# Nanobody variants against a PPOX class F420-dependent oxidoreductase

Target, a PPOX class F420-dependent oxidoreductase from Actinomycetota: MITDEKYARLTTYTRSGEAKTLPIWLADLGDGTCGFTTWSGSWKAKRLTNDPRVELQASDTRGHINEGSEPLTGTAIIAYDADFVRVRKAIQAKYGFEVTLIRLLVWLKTLFGGGGPSDCAIIITLQD

Starting nanobody: EVQLVESGGGLVQAGGSLRLSCVASGIDVSSNSLAWYRQPPGNERDWVATIARRYTQYADSVKGRFTVSRDNAKNTLYLQMNSLEPEDTATYYCWDFKNEIWGQGTLVTVSS

Modelled complex:
């Protein structure tokens, strides 16, 4: 299961069809979907507003795919409020201490006028 | 083989309604995530709506006017389009996320 991997490479697409990749944390949501939290102002969130196609593939922390892994295709939604909280809890359960450190760093950046903390979730339905 | 065939396009006045159909073969519409996209003349293909097992989602430009649905018995995806505007003029395609296949498209023209 890709949700058993520590990192996945997410592919999203620009309106013109150009693929953009980045490493993400990914948690199983227990209902046949998986997901992660992000900031709604990020480019990945904006791209998914325009085109919900995604690919996921097991990767290292830099997004280099793991040898022997296969890409999985799917579709994503952007979710807020209760669904955001649900995904945030799943990420916390899987990544624990690292989530606490990242929240602190993002909070500090927010105090200095940077980007914002996570405010939405990307929920992905993968195809078999 | 997987095949998607769209129909239901045509000429309609602004404010009118149309219902598009996408008949699928070689896949089970109930189990796949499916979407409608559209390509306005001279422009790129834009996402319109997605239906998956647990959710539907719409592009902001069509939210509240368009409804995606499926009829599992007929293995068909629908797009109900209400309150049509000239900006909705496009060729509409259905898309299967699993097999990454498009239909041939159906043209919708909305006149003012």
């Amino acid at each position: 299961m890709i949700t058993d991997e520590k990192y996945a490479r997410l592919t999203t697409y620009t309106r013109s069809g150009e693929a953009k990749t980045l490493p993400i944390w990914l948690a199983d949501l227990g209902d046949g979907t998986c997901g992660f939290t992000t900031w709604s102002g990020s480019w990945k969130a904006k791209r998914l507003t325009n085109d919900p196609r995604v690919e996921l593939q097991a990767s290292d922390t830099r997004g280099h795919i793991n040898e022997g892994s296969e890409p999985l295709t799917g579709t994503a939604i952007i979710a807020y409020d209760a669904d955001f909280v649900r995904v945030r809890k799943a990420i916390q359960a899987k990544y624990g201490f690292e989530v606490t450190l990242i929240r602190l760093l993002v909070w500090l950046k927010t105090l200095f006028g940077g980007g914002g903390p996570s405010d939405c979730a990307i929920i992905i339905t993968l195809q078999d | 083989e997987v095949q998607l065939v769209e129909s239901g396009g045509g000429l309609v006045q602004a404010g009118g309604s149309l219902r598009l159909s996408c008949v699928a073969s070689g896949i089970d519409v109930s189990s796949n995530s499916l979407a409608w996209y559209r390509q306005p003349p001279g422009n790129e293909r834009d996402w319109v709506a997605t239906i998956a097992r647990r959710y539907t989602q719409y592009a902001d430009s069509v939210k509240g006017r368009f409804t995606v649905s499926r009829d599992n018995a007929k293995n068909t995806l629908y797009l109900q389009m209400n309150s049509l505007e000239p900006e909705d003029t496009a060729t509409y395609y259905c898309w299967d996320f699993k097999n990454e296949i498009w239909g041939q498209g159906t043209l919708v023209t909305v006149s003012s």

The site spans target strands carrying Arg53, Thr73, Thr75, Ile77 and Thr125, with nearby loops and a helix. All three CDRs contribute, while the nanobody framework reaches the target's Arg15, Ser16 and Thr49 through Pro52. All structures and binding outcomes here are computed, not measured.

Numbering is sequential along each chain. Replaced residues belong to the nanobody, and the partners they touch to the target. Each variant is compared with the reference, the best design so far, initially the starting nanobody.

## The CDR loops around Thr75 and Gln127

Variant 1 is N32H+A52L+E100N. Asn32 grazes Gln127, Ala52 lightly meets Thr75 and Thr125, and Glu100 lies against Thr73, near the like-charged Glu55. Predicted binding is much weaker. No reliable arrangement emerges, though leucine may be too bulky beside the strands.

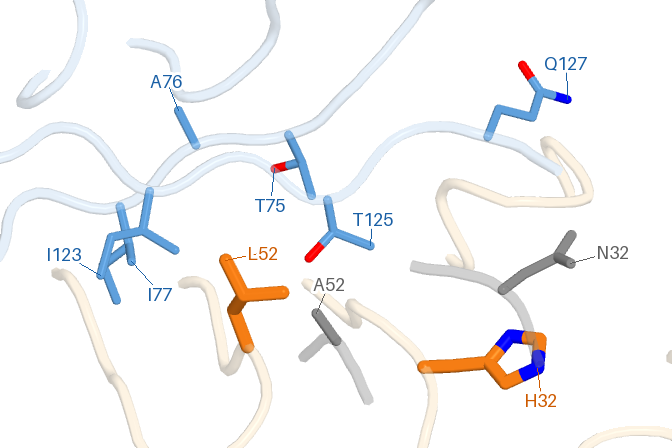
A52L and N32H near target Thr75, Thr125 and Gln127, with old side chains gray, new ones orange and target residues blue. These views use one predicted model apiece and draw its polar contacts as dashes; only those that persist from model to model count as bonds in the text.

In variant 2, T50R+Y55L+F97Y, three strand contacts change. Thr50 rests on Thr75; Tyr55 covers Ile77 and hydrogen-bonds to Thr125 and the Thr75 backbone; Phe97 touches Pro52, Arg53, Thr75 and Gln127, with a backbone hydrogen bond to Thr73. It comes out far behind in the prediction, its placement uncertain. Disturbing several neighbours of Thr75 at once may be too much.

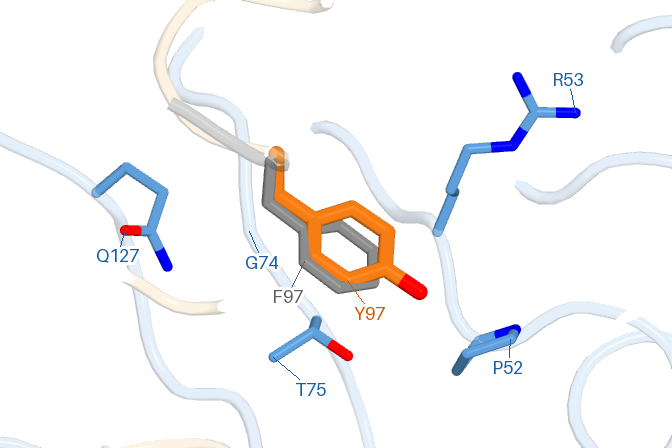
F97Y, overlaid on the reference pose, among target Pro52, Arg53, Thr75 and Gln127.

Variant 3, N32L+S33Q+Y55I, replaces Asn32 and Ser33, both at Gln127, and Tyr55 over Ile77. Serine bonds to Gln127 through backbone and side chain. The set is expected to hurt greatly and yields no dependable complex. Isoleucine cannot reproduce tyrosine's side-chain hydrogen bonding, one possible cause.

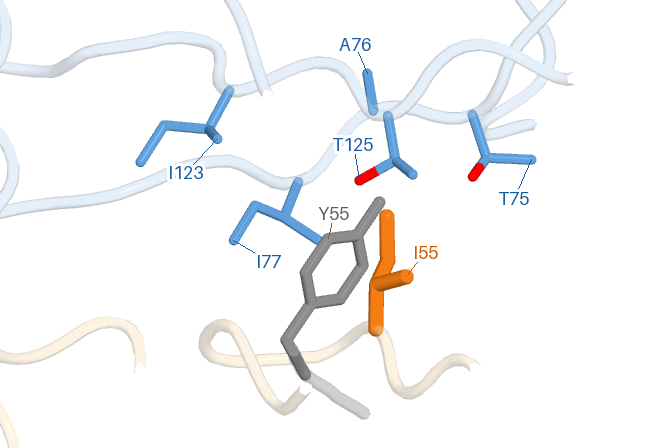
Y55I beside target Thr75, Ile77 and Thr125.

Variant 4, A52N+R54H+F97L, alters Ala52 near Thr125, Arg54 against Asp31, and Phe97 against Arg53. It is far inferior by the score. Its contacts are unresolved, but losing both a positive charge beside an aspartate and a flat ring could contribute.

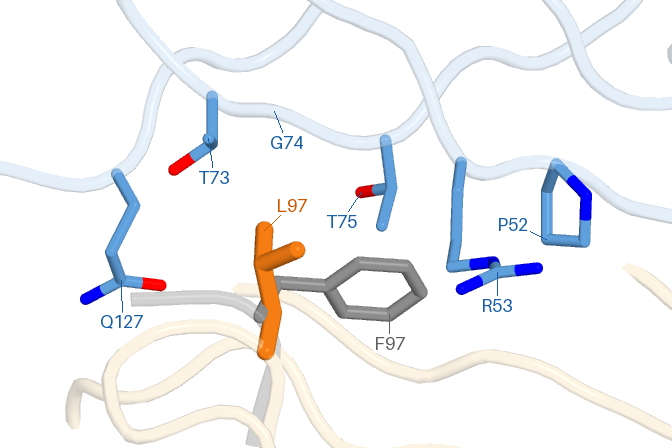
F97L near target Pro52, Arg53, Thr73 and Thr75.

Variant 5, S33T+Y55T+Q57F, changes Ser33 at Gln127 along with Tyr55 and Gln57, both on Ile77. The combination is predicted to be very harmful. With the nanobody's position undetermined, nothing shows that a ring at 57 can substitute for the one at 55.

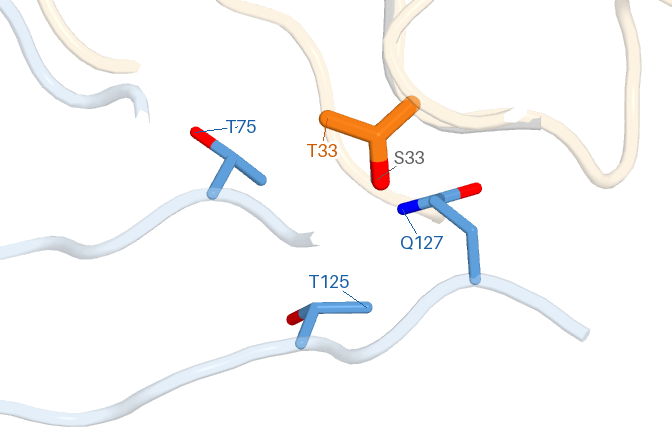
S33T, overlaid on the reference pose, near target Thr75, Thr125 and Gln127.

Variant 6 is T50I+R54K+E100P, at the contacts with Thr75, Asp31 and Thr73, respectively. It falls far behind in the prediction and has no settled orientation. Lysine preserves the charge, but proline may distort CDR3 and isoleucine may crowd Thr75.

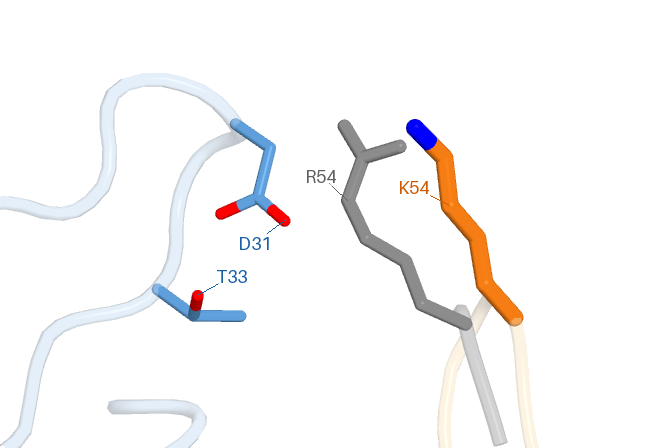
R54K, overlaid on the reference pose, beside target Asp31 and Thr33.

Variant 7, T50G+Q57M+F97Y, replaces Thr50 and Phe97, both touching Thr75, and Gln57 on Ile77. Predicted binding is again much weaker, without a trustworthy model. Glycine removes a contacting side chain, while tyrosine adds a hydroxyl that may be hard to accommodate.

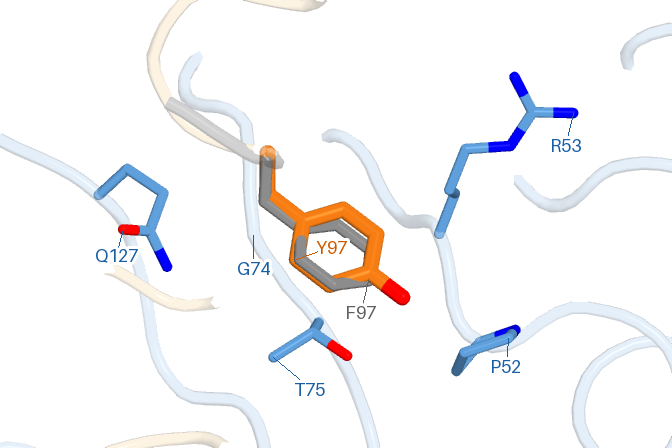
F97Y, overlaid on the reference pose, near target Arg53, Gly74 and Thr75.

## CDR2 and its neighbours along the strands

Variant 8, N32D+T50S+Y55I, changes the light Gln127 contact and the two CDR2 residues meeting Thr75 and Ile77. These replacements are expected to hurt badly. Docking is uncertain; smaller side chains at 50 and 55 may leave the strand poorly covered.

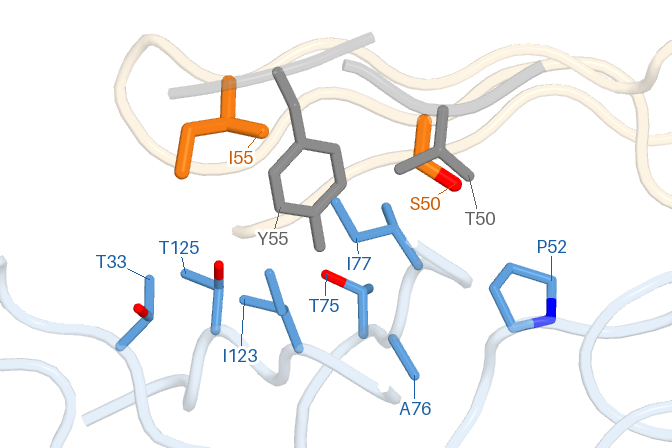
Y55I and T50S along target Thr75, Ile77 and Thr125.

Variant 9, S33T+T50H+F97Y, enlarges Ser33 at Gln127 and both Thr50 and Phe97 at Thr75. By the score it is greatly inferior, with no well-defined interface. Both larger and smaller residues at 50 have now fared poorly, suggesting a close fit, though none is tested alone.

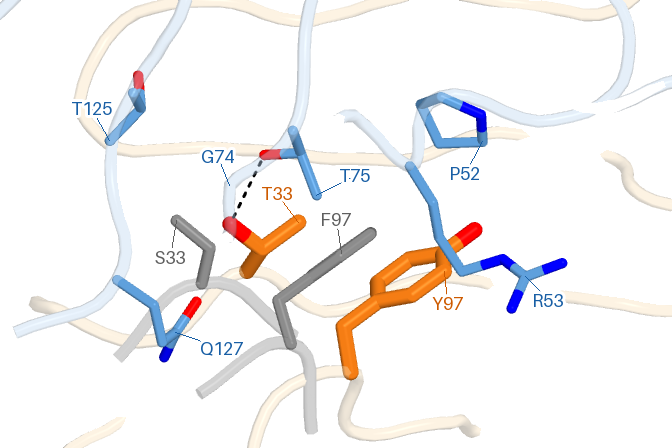
F97Y and S33T near target Arg53, Thr75 and Gln127.

Variant 10 is N32S+R54L+Y55F. The original residues meet Gln127, Asp31 and the Thr75–Ile77 strand, respectively. The prediction puts it far behind and cannot place it reliably. Keeping a ring at 55 is insufficient here, perhaps because the hydroxyl or the neighbouring arginine matters.

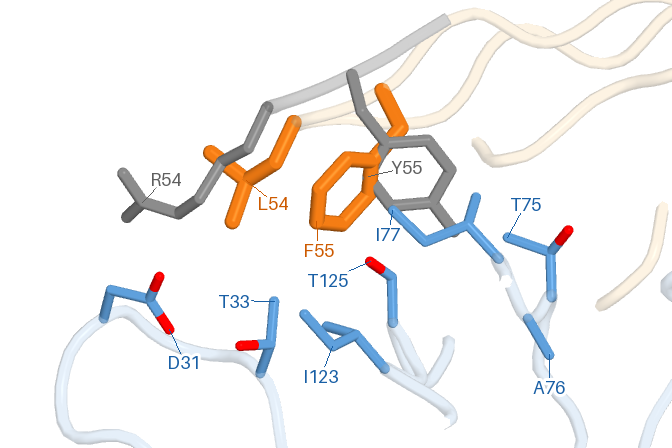
Y55F and R54L near target Asp31, Thr75, Ile77 and Thr125.

Variant 11, T50S+R54K+Y55T, stays within CDR2, at its contacts with Thr75, Asp31 and Ile77. It is predicted to be strongly harmful, and its geometry is unresolved. Hydroxyls and charge survive, but the shorter side chains may lack the necessary reach.

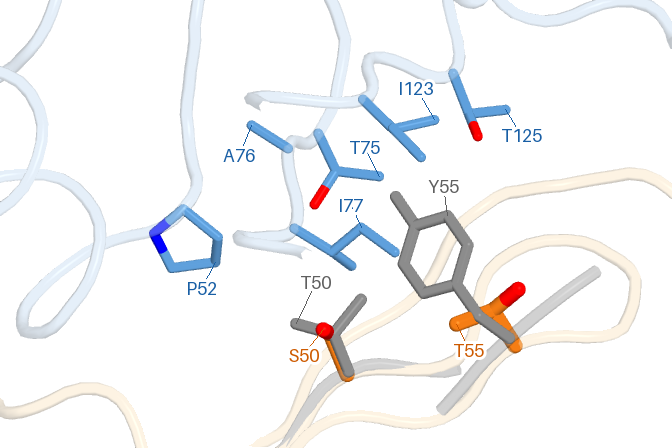
Y55T and T50S, overlaid on the reference pose, near target Thr75 and Ile77.

Variant 12, S33T+Y55H+W95R, changes Ser33 at Gln127, Tyr55 on Ile77, and Trp95, which lies against the target's Arg53. Predicted binding is far weaker. No convincing complex forms in the model, and arginine facing arginine could add repulsion.

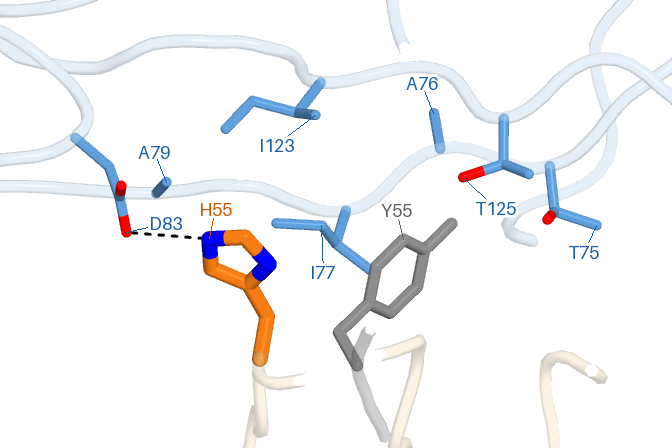
Y55H near target Thr75, Ile77 and Thr125.

Variant 13, R54Y+Y55P+E100I, replaces the residues meeting Asp31, Ile77 and Thr73. It proves far inferior by the score. Its contacts cannot be assigned, but proline removes the ring and hydroxyl of Tyr55 and may reshape CDR2.

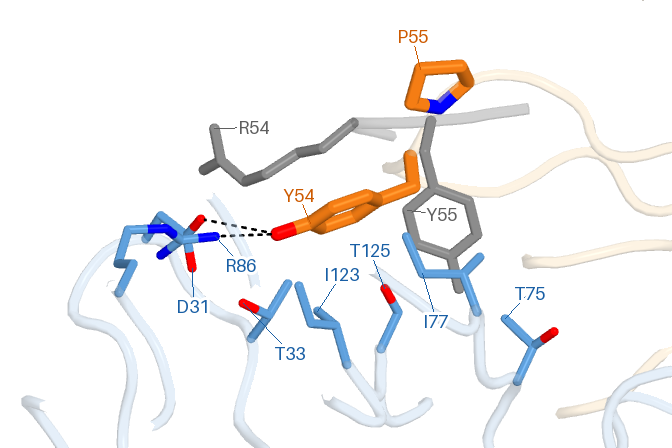
R54Y and Y55P near target Asp31, Thr75 and Ile77.

Variant 14, N32G+R54K+Y55R, alters Asn32 beside Gln127, Arg54 on Asp31 and Tyr55 on Ile77. A large loss of binding is predicted, with the orientation left in doubt. A charged arginine is plausibly a poor cover for the nonpolar Ile77.

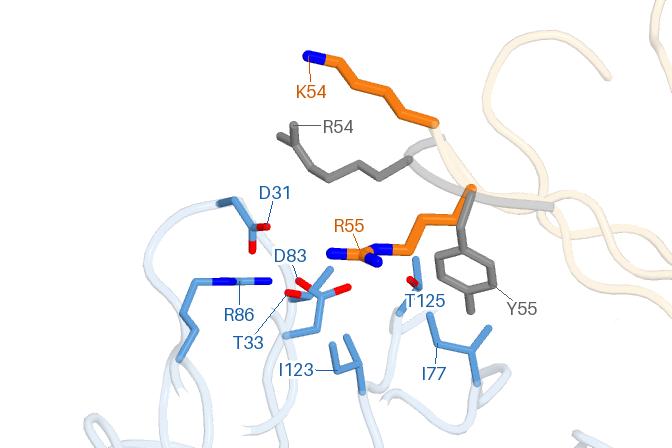
Y55R and R54K near target Asp31, Ile77, Asp83 and Arg86.

Variant 15, S33R+R54K+Y55Q, changes the partners of Gln127, Asp31 and Ile77. It lands far behind in the prediction, lacking a credible binding mode. Arginine may not fit the serine's space, and glutamine offers hydrogen bonding without tyrosine's broad face.

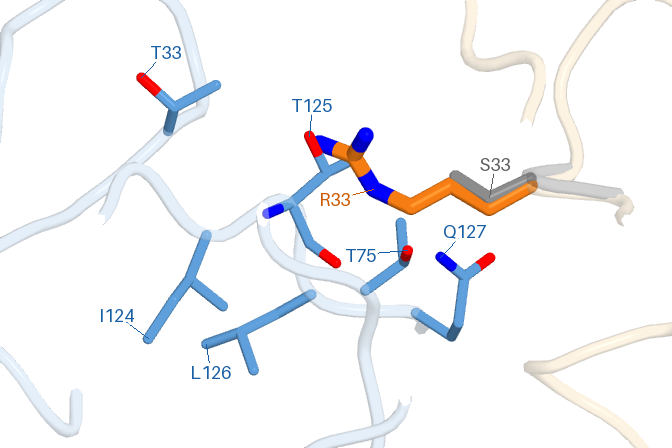
S33R, overlaid on the reference pose, near target Thr125, Leu126 and Gln127.

## CDR3 and the surrounding charges

Variant 16, T50S+R54K+F97L, makes fairly conservative replacements at the contacts with Thr75, Asp31 and the Pro52–Arg53 patch. Together they are expected to hurt severely. The complex is poorly defined, so the cause is unclear, though shape may matter as much as chemical class.

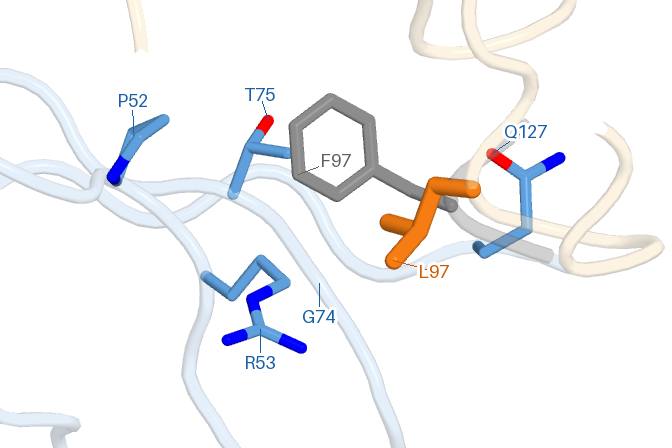
F97L near target Pro52, Arg53, Thr75 and Gln127.

Variant 17 is Q57N+K98R+E100K. Gln57 rests on Ile77, Lys98 on Gln127, and Glu100 on Thr73, close to the target's Glu55. It comes out far ahead in the prediction and becomes the reference. Lys100 keeps the Thr73 contact and forms a salt bridge with Glu55, Arg98 still meets Gln127, and Asn57 only brushes Ile77. Turning repulsion into attraction is the likeliest explanation, although the replacements are not separated. Earlier variants that removed Glu100 supplied no positive charge there and also altered CDR2.

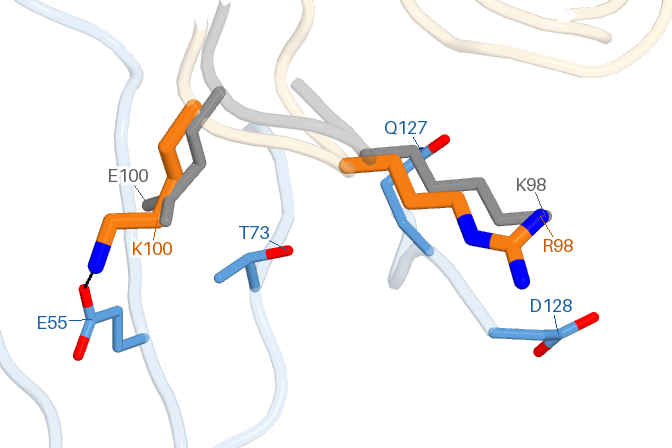
K98R and E100K near target Glu55, Thr73, Gln127 and Asp128.

Variant 18 adds S30G+R53K+W95D to this reference. The nanobody's Ser30 and Arg53 have no persistent partners, while Trp95 lies against the target's Arg53. Predicted binding is stronger, and all three replacements are kept. Asp95 forms a salt bridge with the target's Arg53, Lys53 forms one with Asp128, and Gly30 remains without a steady partner.

Elsewhere, the nanobody's Asn32 gains a hydrogen bond to the Asp128 backbone, and its Asp96 backbone gains one to Gln127. Ser33 loses its side-chain bond, and Phe97 trades Pro52 and Gln127 for Gly74. The new charge pairs probably outweigh these losses, but neither can be credited alone.

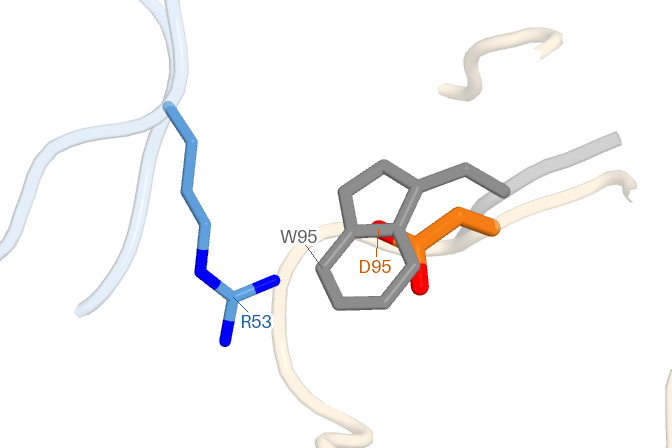
W95D beside target Arg53.

## The resulting interface

The best design is variant 18, carrying S30G+R53K+Q57N+W95D+K98R+E100K. It is far superior to the start by the score, and its interface is modelled with moderate confidence.

Final nanobody: EVQLVESGGGLVQAGGSLRLSCVASGIDVGSNSLAWYRQPPGNERDWVATIAKRYTNYADSVKGRFTVSRDNAKNTLYLQMNSLEPEDTATYYCDDFRNKIWGQGTLVTVSS

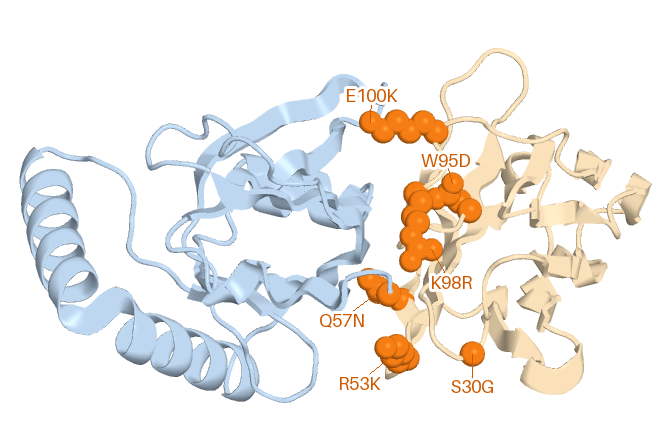
The whole final complex, with the target pale blue, the nanobody pale orange and side chains differing from the start as orange spheres.

## What the target favors

The predictions favor complementary charges around a preserved strand contact. On the nanobody, that means aspartate at 95 facing the target's Arg53, lysine at 53 facing Asp128, and arginine at 98 beside Gln127 and the Asp128 backbone. Lysine at 100 is also favored, although its bridge to Glu55 is not a steady feature of the final model.

At the centre, the predictions favor keeping Thr50 on Thr75, Tyr55 on Ile77, and the ring of Phe97 across the target's Arg53, Gly74 and Thr75. Tyr55 no longer shows its initial hydrogen bonds, so its shape may matter more than its hydroxyl. The nanobody's Asn32, Ser33 and Arg54 supply hydrogen bonds to Asp128, Gln127 and Asp31, respectively. Its untested framework holds Tyr37 on Asp51, Glu44 on Ser16, Asp46 against Arg15, and Trp47 on Asn50 and Pro52.

The predictions argue against like charges facing the target's Glu55 or Arg53, enlarging the nanobody's Ala52, and replacing Ser33, Thr50, Arg54, Tyr55 or Phe97, even conservatively. Because every variant combines replacements, the evidence applies more firmly to these groups than to any single position.